Student: The target is a DUF4913 domain-containing protein from Streptomycetaceae.

Target sequence: MEEVLAVHRLLAQWAGFVAGVEDGYCWCAPEYHNDMACRDGLAEVWSALPAEPAAALRPVLDRWDARFRAATVPWPGHEEDVRWWRGRIPRLLEAEPGEPLSRGWPHGWDMMPFPRPDGVRVER

Starting antibody Fv: VH: QVQLVQSEAEVKKPGSSVKVSCKASGGRLKSNDASWVRQAPGQGLEWMGGILAVVGSTNYAQKFQGRVTITADKSTSTAYMELSSLRSEDTAVYYCARPPHPGYVFENPKFPYWGQGTLVTVSS VL: DIQMTQSPSSLSASVGDRVTITCRASQSISNKLNWYQQKPGKAPKLLIYAAGLSRSGVPSRFSGSGSGTDFTLTISSLQPEDFATYYCQQSYSSPLTFGQGTKVEIK

Predicted starting complex, target first:
């Protein structure tokens, strides 16, 4: 089943990304948005799954989605939409030792249109 | 600071094996995953394989399949690469390269951390 | 396997010159392209990832661009410390592959 294999691959990518966010995301904001493409892909292909594989895989998706929600905070003032993951910022960002912060943000996050929210910490 | 320290240079006879170690130190490297890259004298970089240390899953370049074994020891933060049936063309500097987080060794791999390299010379 | 072809294989330039190095993939790799700098006797150093995103501490004269199959590393004003060999690396699929390298010599 080509759809089942595609979903397995996208789930593995989502899981790896979520685990990295939990540990402290160390890449820039544009790469964070690139990394979420696997979850966009999951949403696009999920409806093409046969009923049996979909039922078996749903608890796995829900578990990783719940972990991502726990590891992130919503954008300031952002309303949740269909792609709810795109409206989330990591709770924990990693920076290099001694790296200067700009409006509280580490390197590669200073293009954000707001100062670093209280719910987002920088670890160095 | 994250530091990757590799074992010392070795001189080996054809047909023997070599095992190169790569020990991580520093408080910010949260992954025991490793990739191994070699560079023959005057030549470019060549990926040999890597390990997802959490589960011990390995992936090797076809050229080295059957001769290379990559392992990780989480308790010492050390990765190992063993290359058997050595030939003169295996003379190279062997580098370990490590991602900052678990899971990135195979998915969109990029390597901010490198060991100093280990020269392995194979001569009769 | 995805083949990565760099050009030129070497170049010489003066301090202050604009230097352009290209990397071509044998198939589309989206933006999954990294650039490393390697100085003699040293390990590679990650400069650019995802085609154009800079690591912290990389001088602003280094920039990357491209997507799909064609990628470019540009040094806008070459400095003496930029003498090195530069490698592209695709991060799209296993096995990971590097370009052959471009040696940059300072006159």
């Amino acid at each position: 089943m080509e759809e089942v294999l595609a979903v397995h691959r996208l789930l593995a990518q989502w899981a790896g990304f979520v685990a990295g966010v939990e540990d402290g995301y160390c890449w820039c904001a544009p790469e964070y948005h690139n990394d979420m493409a696997c979850r966009d892909g999951l949403a696009e292909v999920w409806s093409a799954l046969p009923a049996e594989p979909a039922a078996a895989l749903r608890p796995v998706l829900d578990r990783w989605d719940a972990r991502f929600r726990a590891a992130t905070v919503p954008w300031p003032g952002h309303e949740e939409d269909v792609r709810w993951w795109r409206g989330r910022i990591p709770r924990l960002l990693e920076a290099e030792p001694g790296e200067p912060l700009s409006r509280g943000w580490p390197h590669g996050w200073d293009m954000m249109p707001f100062p670093r929210p209280d719910g987002v910490r920088v670890e160095r | 600071q994250v530091q990757l320290v590799q074992s010392e240079a070795e001189v080996k006879k054809p047909g023997s094996s070599v095992k190169v170690s790569c020990k991580a130190s520093g408080g910010r490297l949260k992954s025991n995953d490793a990739s191994w890259v070699r560079q023959a004298p005057g030549q470019g970089l060549e990926w040999m394989g890597g390990i997802l240390a959490v589960v011990g899953s390995t992936n090797y370049a076809q050229k080295f399949q059957g001769r290379v074994t990559i392992t990780a020891d989480k308790s010492t933060s050390t990765a190992y690469m063993e290359l058997s049936s050595l030939r003169s063309e295996d003379t190279a500097v062997y580098y370990c390269a490590r991602p900052p987080h678990p899971g990135y060794v195979f998915e969109n791999p990029k390597f901010p951390y490198w060991g100093q390299g280990t020269l392995v010379t194979v001569s009769s | 396997d995805i083949q990565m072809t760099q050009s030129p294989s070497s170049l010489s330039a003066s301090v202050g010159d604009r230097v352009t190095i290209t990397c071509r993939a044998s198939q589309s790799i989206s933006n999954k392209l990294n650039w490393y700098q390697q100085k003699p006797g040293k390990a590679p150093k990650l400069l650019i990832y995802a085609a154009g995103l800079s690591r912290s501490g990389v001088p602003s004269r280094f920039s990357g661009s491209g997507s799909g199959t064609d990628f470019t590393l540009t040094i806008s004003s070459l400095q003496p410390e930029d003498f090195a060999t530069y490698y592209c690396q695709q991060s799209y699929s296993s096995p990971l592959t590097f370009g052959q390298g471009t040696k940059v010599e300072i006159k």

Tutor: All structures and outcomes here are computed predictions of the interface, not measurements.

Student: With H: and L: marking the sequentially numbered antibody chains, and target residues unprefixed, what do H:R28W and L:Y49V do?

Tutor: H:Arg28 lies against Glu123 and Arg124, hydrogen-bonding to their backbones. The framework residue L:Tyr49 contacts Trp27, Cys28 and Glu31 and bonds to the Cys28 backbone. The candidate ranks far lower. It has no reliable predicted placement, so lost hydrogen bonds are only a plausible cause.

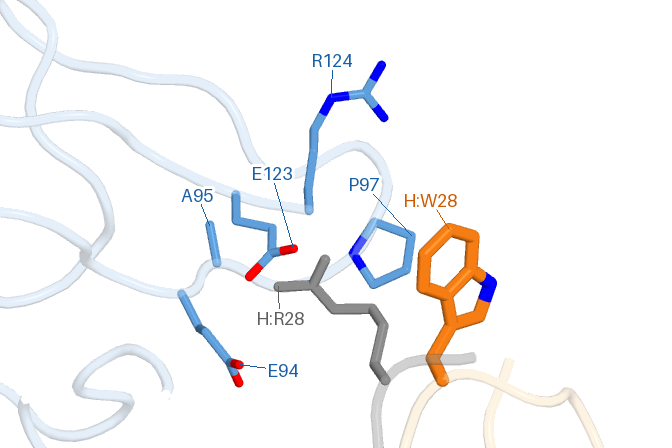
H:R28W overlaid on the parent's pose near Glu123 and Arg124, with the old side chain gray, the new one orange and target residues blue. Dashes in these pictures mark polar contacts in a single prediction; the description keeps to bonds found in a majority of the models.

Student: What about H:K30N with L:N31L?

Tutor: H:Lys30 grazes Asp23 and Glu94, and L:Asn31 grazes Asn34. Computed binding goes down sharply. H:Asn30 only brushes Asp23, and L:Leu31 makes no lasting contact. Removing a positive charge near acidic residues may matter, but such faint contacts hardly explain the drop.

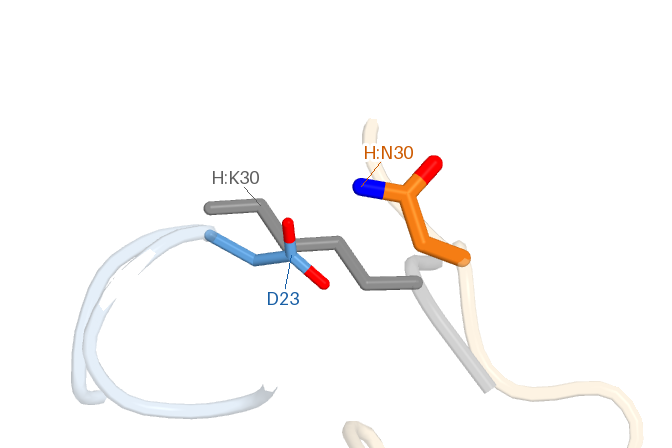
H:K30N beside Asp23, with the parent overlaid on the candidate's pose.

Student: And H:V54T with L:S56Y?

Tutor: H:Val54 has no stable target contact, while L:Ser56, in CDR-L2, rests against His107. This candidate comes out ahead in the prediction and becomes the parent. H:Thr54 stays off the target, but L:Tyr56 spreads across Glu96, Glu99, Pro100 and His107. Neighboring L:Arg55 gains contact with Trp27 and a hydrogen bond to the Cys26 backbone. The ring probably helps by covering loop surface that serine cannot reach, though the pairing leaves that unproven.

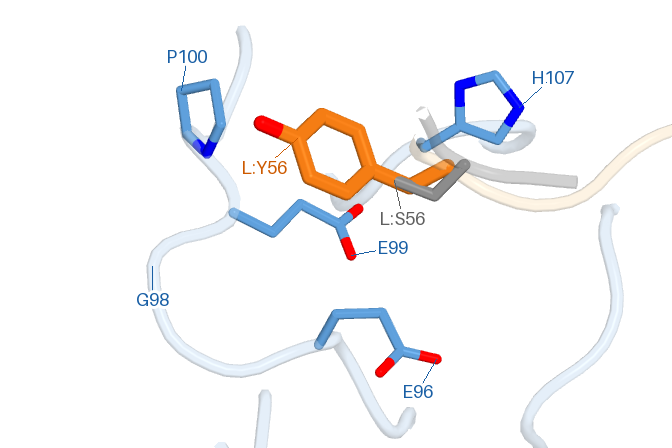
L:S56Y among Glu96, Glu99, Pro100 and His107.

Student: How do L:Y49M and L:R55W fare?

Tutor: L:Tyr49 sits against Trp27, Cys28 and Glu31. L:Arg55 forms a salt bridge with Glu96 besides its Cys26 and Trp27 contacts. The pair ranks much worse, and where it would sit is uncertain. Methionine lacks tyrosine's hydroxyl and tryptophan lacks arginine's charge, so either could be responsible.

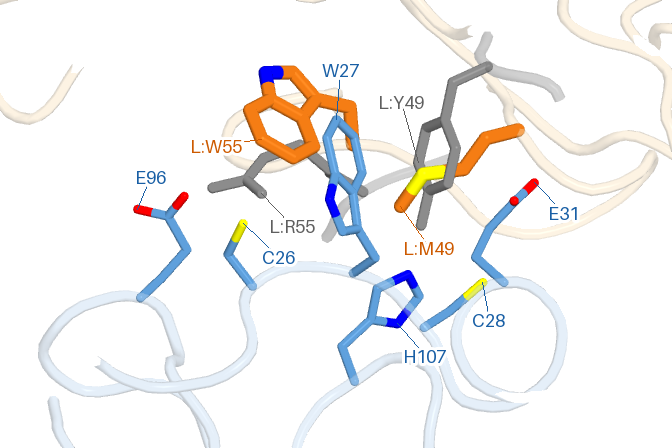
L:Y49M and L:R55W with Cys26, Trp27, Cys28, Glu31 and Glu96.

Student: Suppose the substitutions are L:S54N and L:R55Y.

Tutor: L:Ser54 hydrogen-bonds through its backbone to His107, and L:Arg55 engages Cys26, Trp27 and Glu96. The candidate comes out behind in the prediction. L:Asn54 keeps the backbone bond. L:Tyr55 still touches Trp27, but offers Glu96 a neutral hydrogen bond in place of the salt bridge and loses the Cys26 bond. L:Tyr56 also leaves Pro100. This suggests the site prefers a positive side chain.

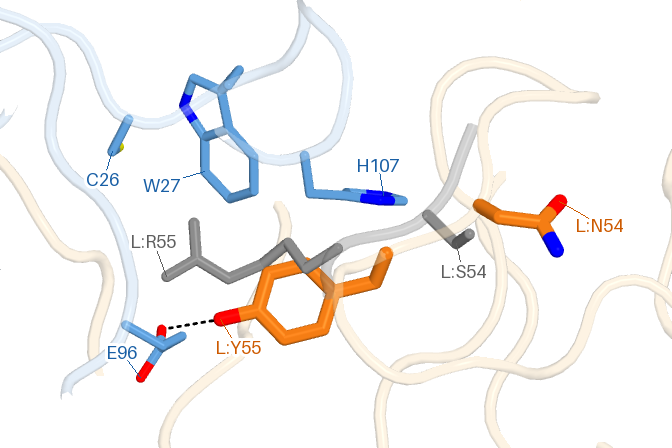
L:R55Y and L:S54N near Cys26, Trp27, Glu96 and His107.

Student: What happens with H:H101K and H:P102S in CDR-H3?

Tutor: H:His101 touches Gly20 and Asp23 and bonds to the Gly24 backbone, while H:Pro102 just skims Gly16 and Asp23. Computed binding goes up, and both substitutions are carried forward. H:Lys101 keeps the Gly24 bond, lies along Asp23 and Cys26, and adds a salt bridge to Glu94. H:Ser102 has no persistent contact, but H:Tyr104 now meets Gly16 and H:Val105 meets Gln13. A long, positive side chain likely suits this acidic patch, and removing proline may let the loop settle differently.

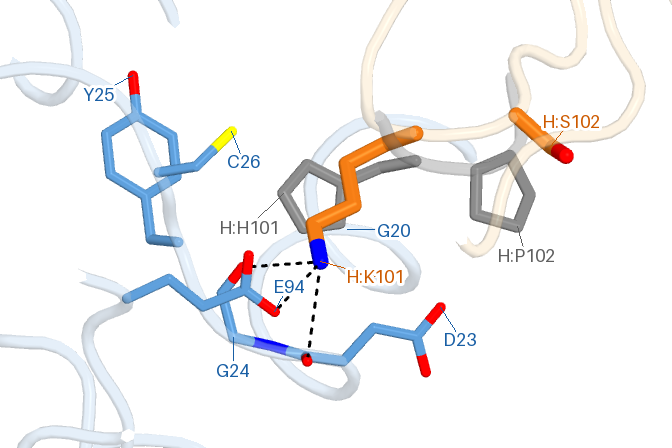
H:H101K and H:P102S with Asp23, Gly24, Cys26 and Glu94.

Student: What of H:K110R with L:S54M?

Tutor: H:Lys110 lies against Trp27 and Glu31, forming a salt bridge with the latter. L:Ser54 has its backbone bond to His107. The result ranks far below the parent. The new residues preserve all those contacts, yet L:Arg55 loses its hold on Cys26 and Trp27. Extra bulk may disturb that neighbor, though the contacts only partly explain so large a fall.

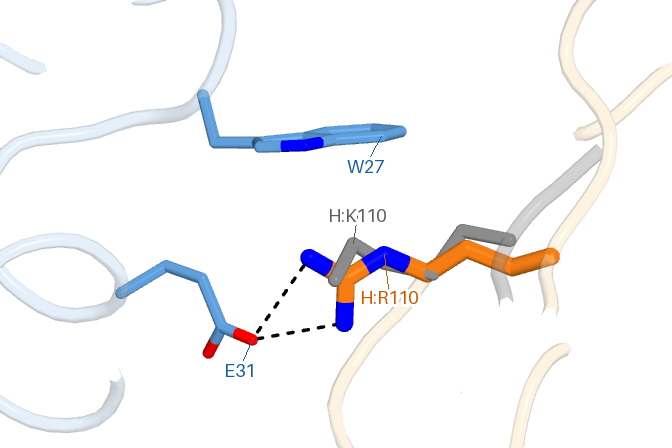
H:K110R beside Trp27 and Glu31.

Student: And H:K30R together with L:Y49W?

Tutor: In this parent, H:Lys30 bonds to the Asp23 backbone and forms a salt bridge with Glu94. L:Tyr49 still meets Trp27, Cys28 and Glu31. The candidate falls far behind in the prediction, with no dependable binding geometry. Arginine keeps the charge, so I suspect the tryptophan. With valine and methionine also appearing in much weaker-ranking candidates, this site may need tyrosine's particular shape and hydroxyl.

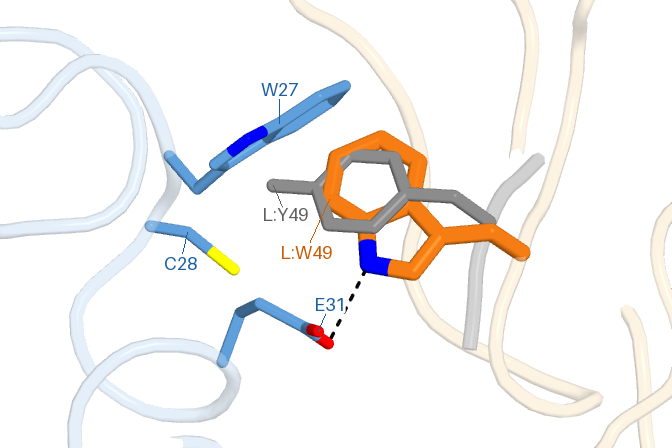
L:Y49W with Trp27, Cys28 and Glu31.

Student: Where do H:K110M and L:Y56T land?

Tutor: H:Lys110 pairs with Glu31 beside Trp27, and L:Tyr56 covers Glu96, Glu99, Pro100 and His107. Computed binding goes down steeply, and the prediction cannot place the antibody with confidence. Methionine cannot form the salt bridge and threonine is probably too short to span that surface, but their effects cannot be separated.

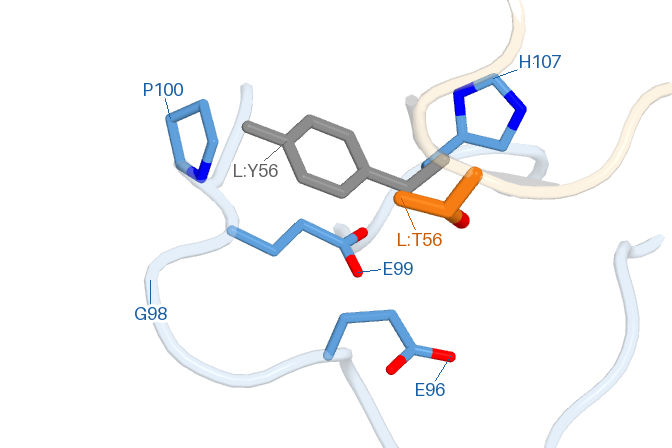
L:Y56T overlaid on the parent's pose near Glu96, Glu99, Pro100 and His107.

Student: How about H:K101M with H:Y113S?

Tutor: H:Lys101 contacts Asp23 and Cys26, bonds to Gly24 and pairs with Glu94. H:Tyr113 has no regular target contact. This one ranks lower. H:Met101 nestles against Gly20, Tyr25 and Cys26 without either polar link, and H:Ser113 stays clear. H:Tyr104 trades Gly16 for contact and a hydrogen bond with Asp35, while H:Val105 leaves Gln13. Since methionine is about as long as lysine, the charged tip seems to be what matters.

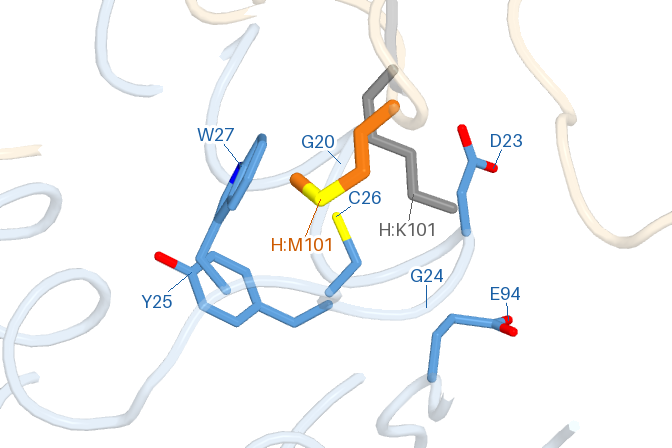
H:K101M among Gly20, Gly24, Tyr25, Cys26 and Glu94.

Student: What do H:E107L and L:N31S do?

Tutor: H:Glu107 leans on Gln13, and L:Asn31 only brushes Asn34. The candidate ranks worse than the parent. H:Leu107 still touches Gln13, whereas L:Ser31 makes no sustained contact. H:Tyr104 and H:Val105 lose Gly16 and Gln13, respectively. Perhaps a hydrophobic residue in this polar spot shifts CDR-H3 on the target helix.

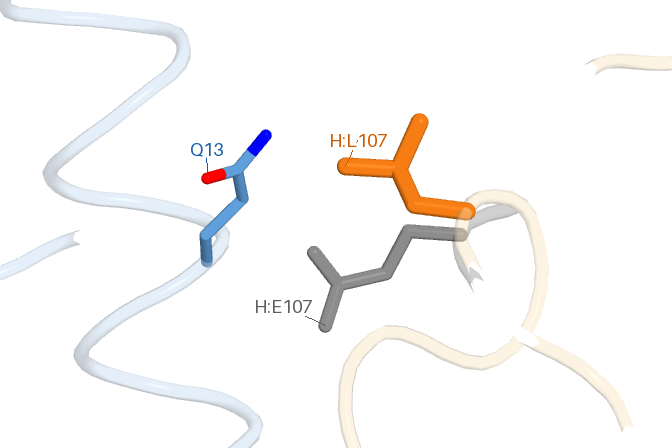
H:E107L beside Gln13.

Student: And H:K110H with H:P112F?

Tutor: Both original residues touch Trp27, and H:Lys110 also has its Glu31 salt bridge. The pair comes out well behind in the prediction, a large drop. H:His110 keeps touching both residues but only hydrogen-bonds to Glu31, and H:Phe112 merely skims Trp27 and Glu96. H:Tyr104 gains Ala12, but H:Lys101 loses its Gly24 bond, L:Arg55 its Cys26 bond and H:Glu107 its Gln13 contact. The rings may fit poorly around Trp27, unsettling their neighbors.

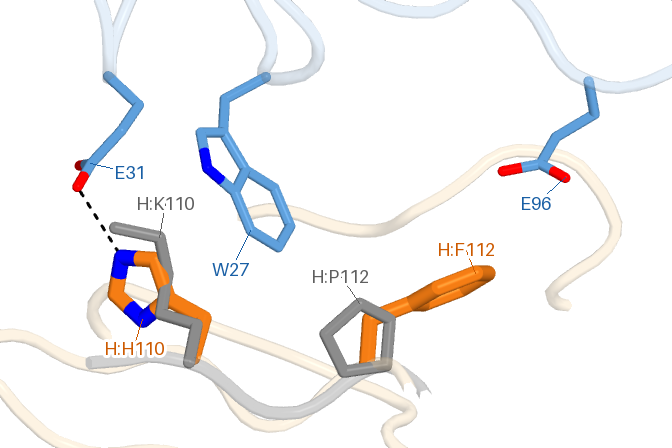
H:K110H and H:P112F near Trp27, Glu31 and Glu96.

Student: What comes of H:V105I and H:P109L?

Tutor: H:Val105 touches Gln13, while H:Pro109 has no consistent target contact. The candidate ranks higher and becomes the parent. H:Ile105 reaches Ala12 as well as Gln13, and H:Leu109 stays off the target. H:Tyr104 gains Ala12, H:Glu107 eases off its close packing with Gln13 and forms a salt bridge with Arg9, and H:Asn108 switches its hydrogen bond from Glu31 to Asp35. The slightly larger isoleucine, a loop freed of proline, or both may improve the fit along the helix.

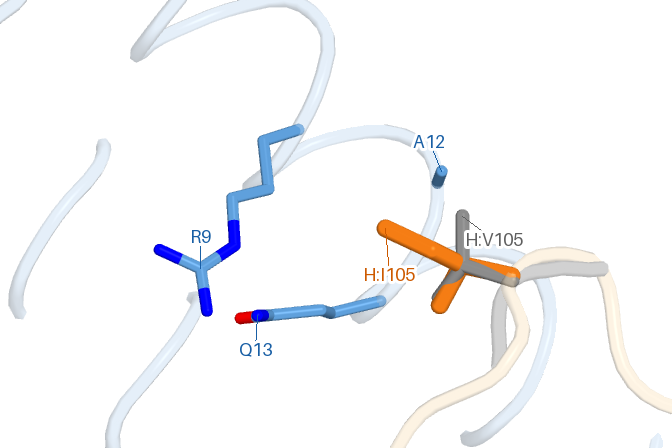
H:V105I with Arg9, Ala12 and Gln13.

Student: What about H:E107Q with H:K110W?

Tutor: H:Glu107 now pairs with Arg9 and hydrogen-bonds to Gln13, while H:Lys110 holds Trp27 and Glu31. Computed binding goes down by a wide margin, and no trustworthy placement emerges. Both substitutions remove a charge used in a salt bridge, a likely cause, and tryptophan may also crowd Trp27.

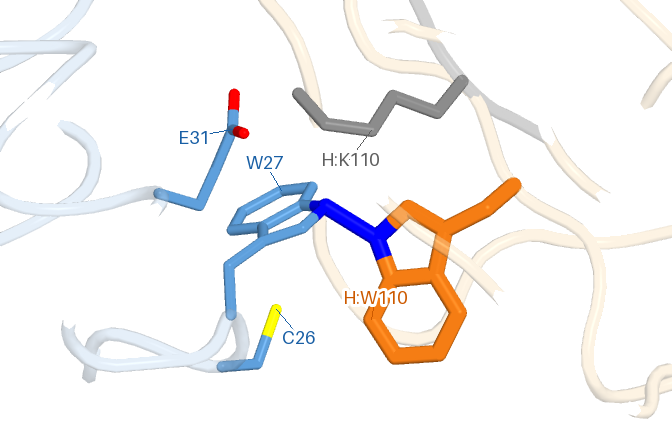
H:K110W near Cys26, Trp27 and Glu31.

Student: Which design is best overall?

Tutor: The one carrying H:V54T, H:H101K, H:P102S, H:V105I, H:P109L and L:S56Y. It ranks far better than the start, and its interface is confidently predicted.

Final sequence: VH: QVQLVQSEAEVKKPGSSVKVSCKASGGRLKSNDASWVRQAPGQGLEWMGGILATVGSTNYAQKFQGRVTITADKSTSTAYMELSSLRSEDTAVYYCARPPKSGYIFENLKFPYWGQGTLVTVSS VL: DIQMTQSPSSLSASVGDRVTITCRASQSISNKLNWYQQKPGKAPKLLIYAAGLSRYGVPSRFSGSGSGTDFTLTISSLQPEDFATYYCQQSYSSPLTFGQGTKVEIK

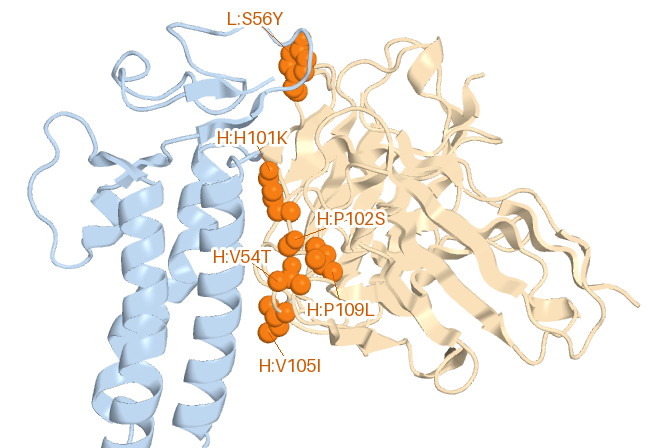
The final complex, with the target pale blue, the binder pale orange and side chains that differ from the start as orange spheres.

Student: So what does this target want from a binder?

Tutor: The predictions favor a close fit around Trp27, supplied by H:Pro100, H:Lys110, H:Pro112, L:Leu46, L:Tyr49 and L:Arg55, with L:Leu53 alongside on Cys28, Pro30 and Glu31.

They also favor positive side chains facing the target's glutamates: H:Lys110 at Glu31, L:Arg55 at Glu96, H:Lys101 and H:Lys30 at Glu94, and H:Arg28 and H:Lys30 at Glu123. The target's Arg9 takes the opposite charge, from H:Glu107. An aromatic ring at L:56 appears to suit the surface around Pro100 and His107, while H:Tyr104 and H:Ile105 provide hydrophobic cover around Ala12.

The predictions argue against neutralizing those salt bridges, shrinking L:Tyr56, replacing L:Tyr49 or adding bulk beside Trp27. Even arginine at H:110, which keeps the charge, appears in a candidate that ranks far lower. Because every substitution comes with a partner, each single-position preference remains an inference.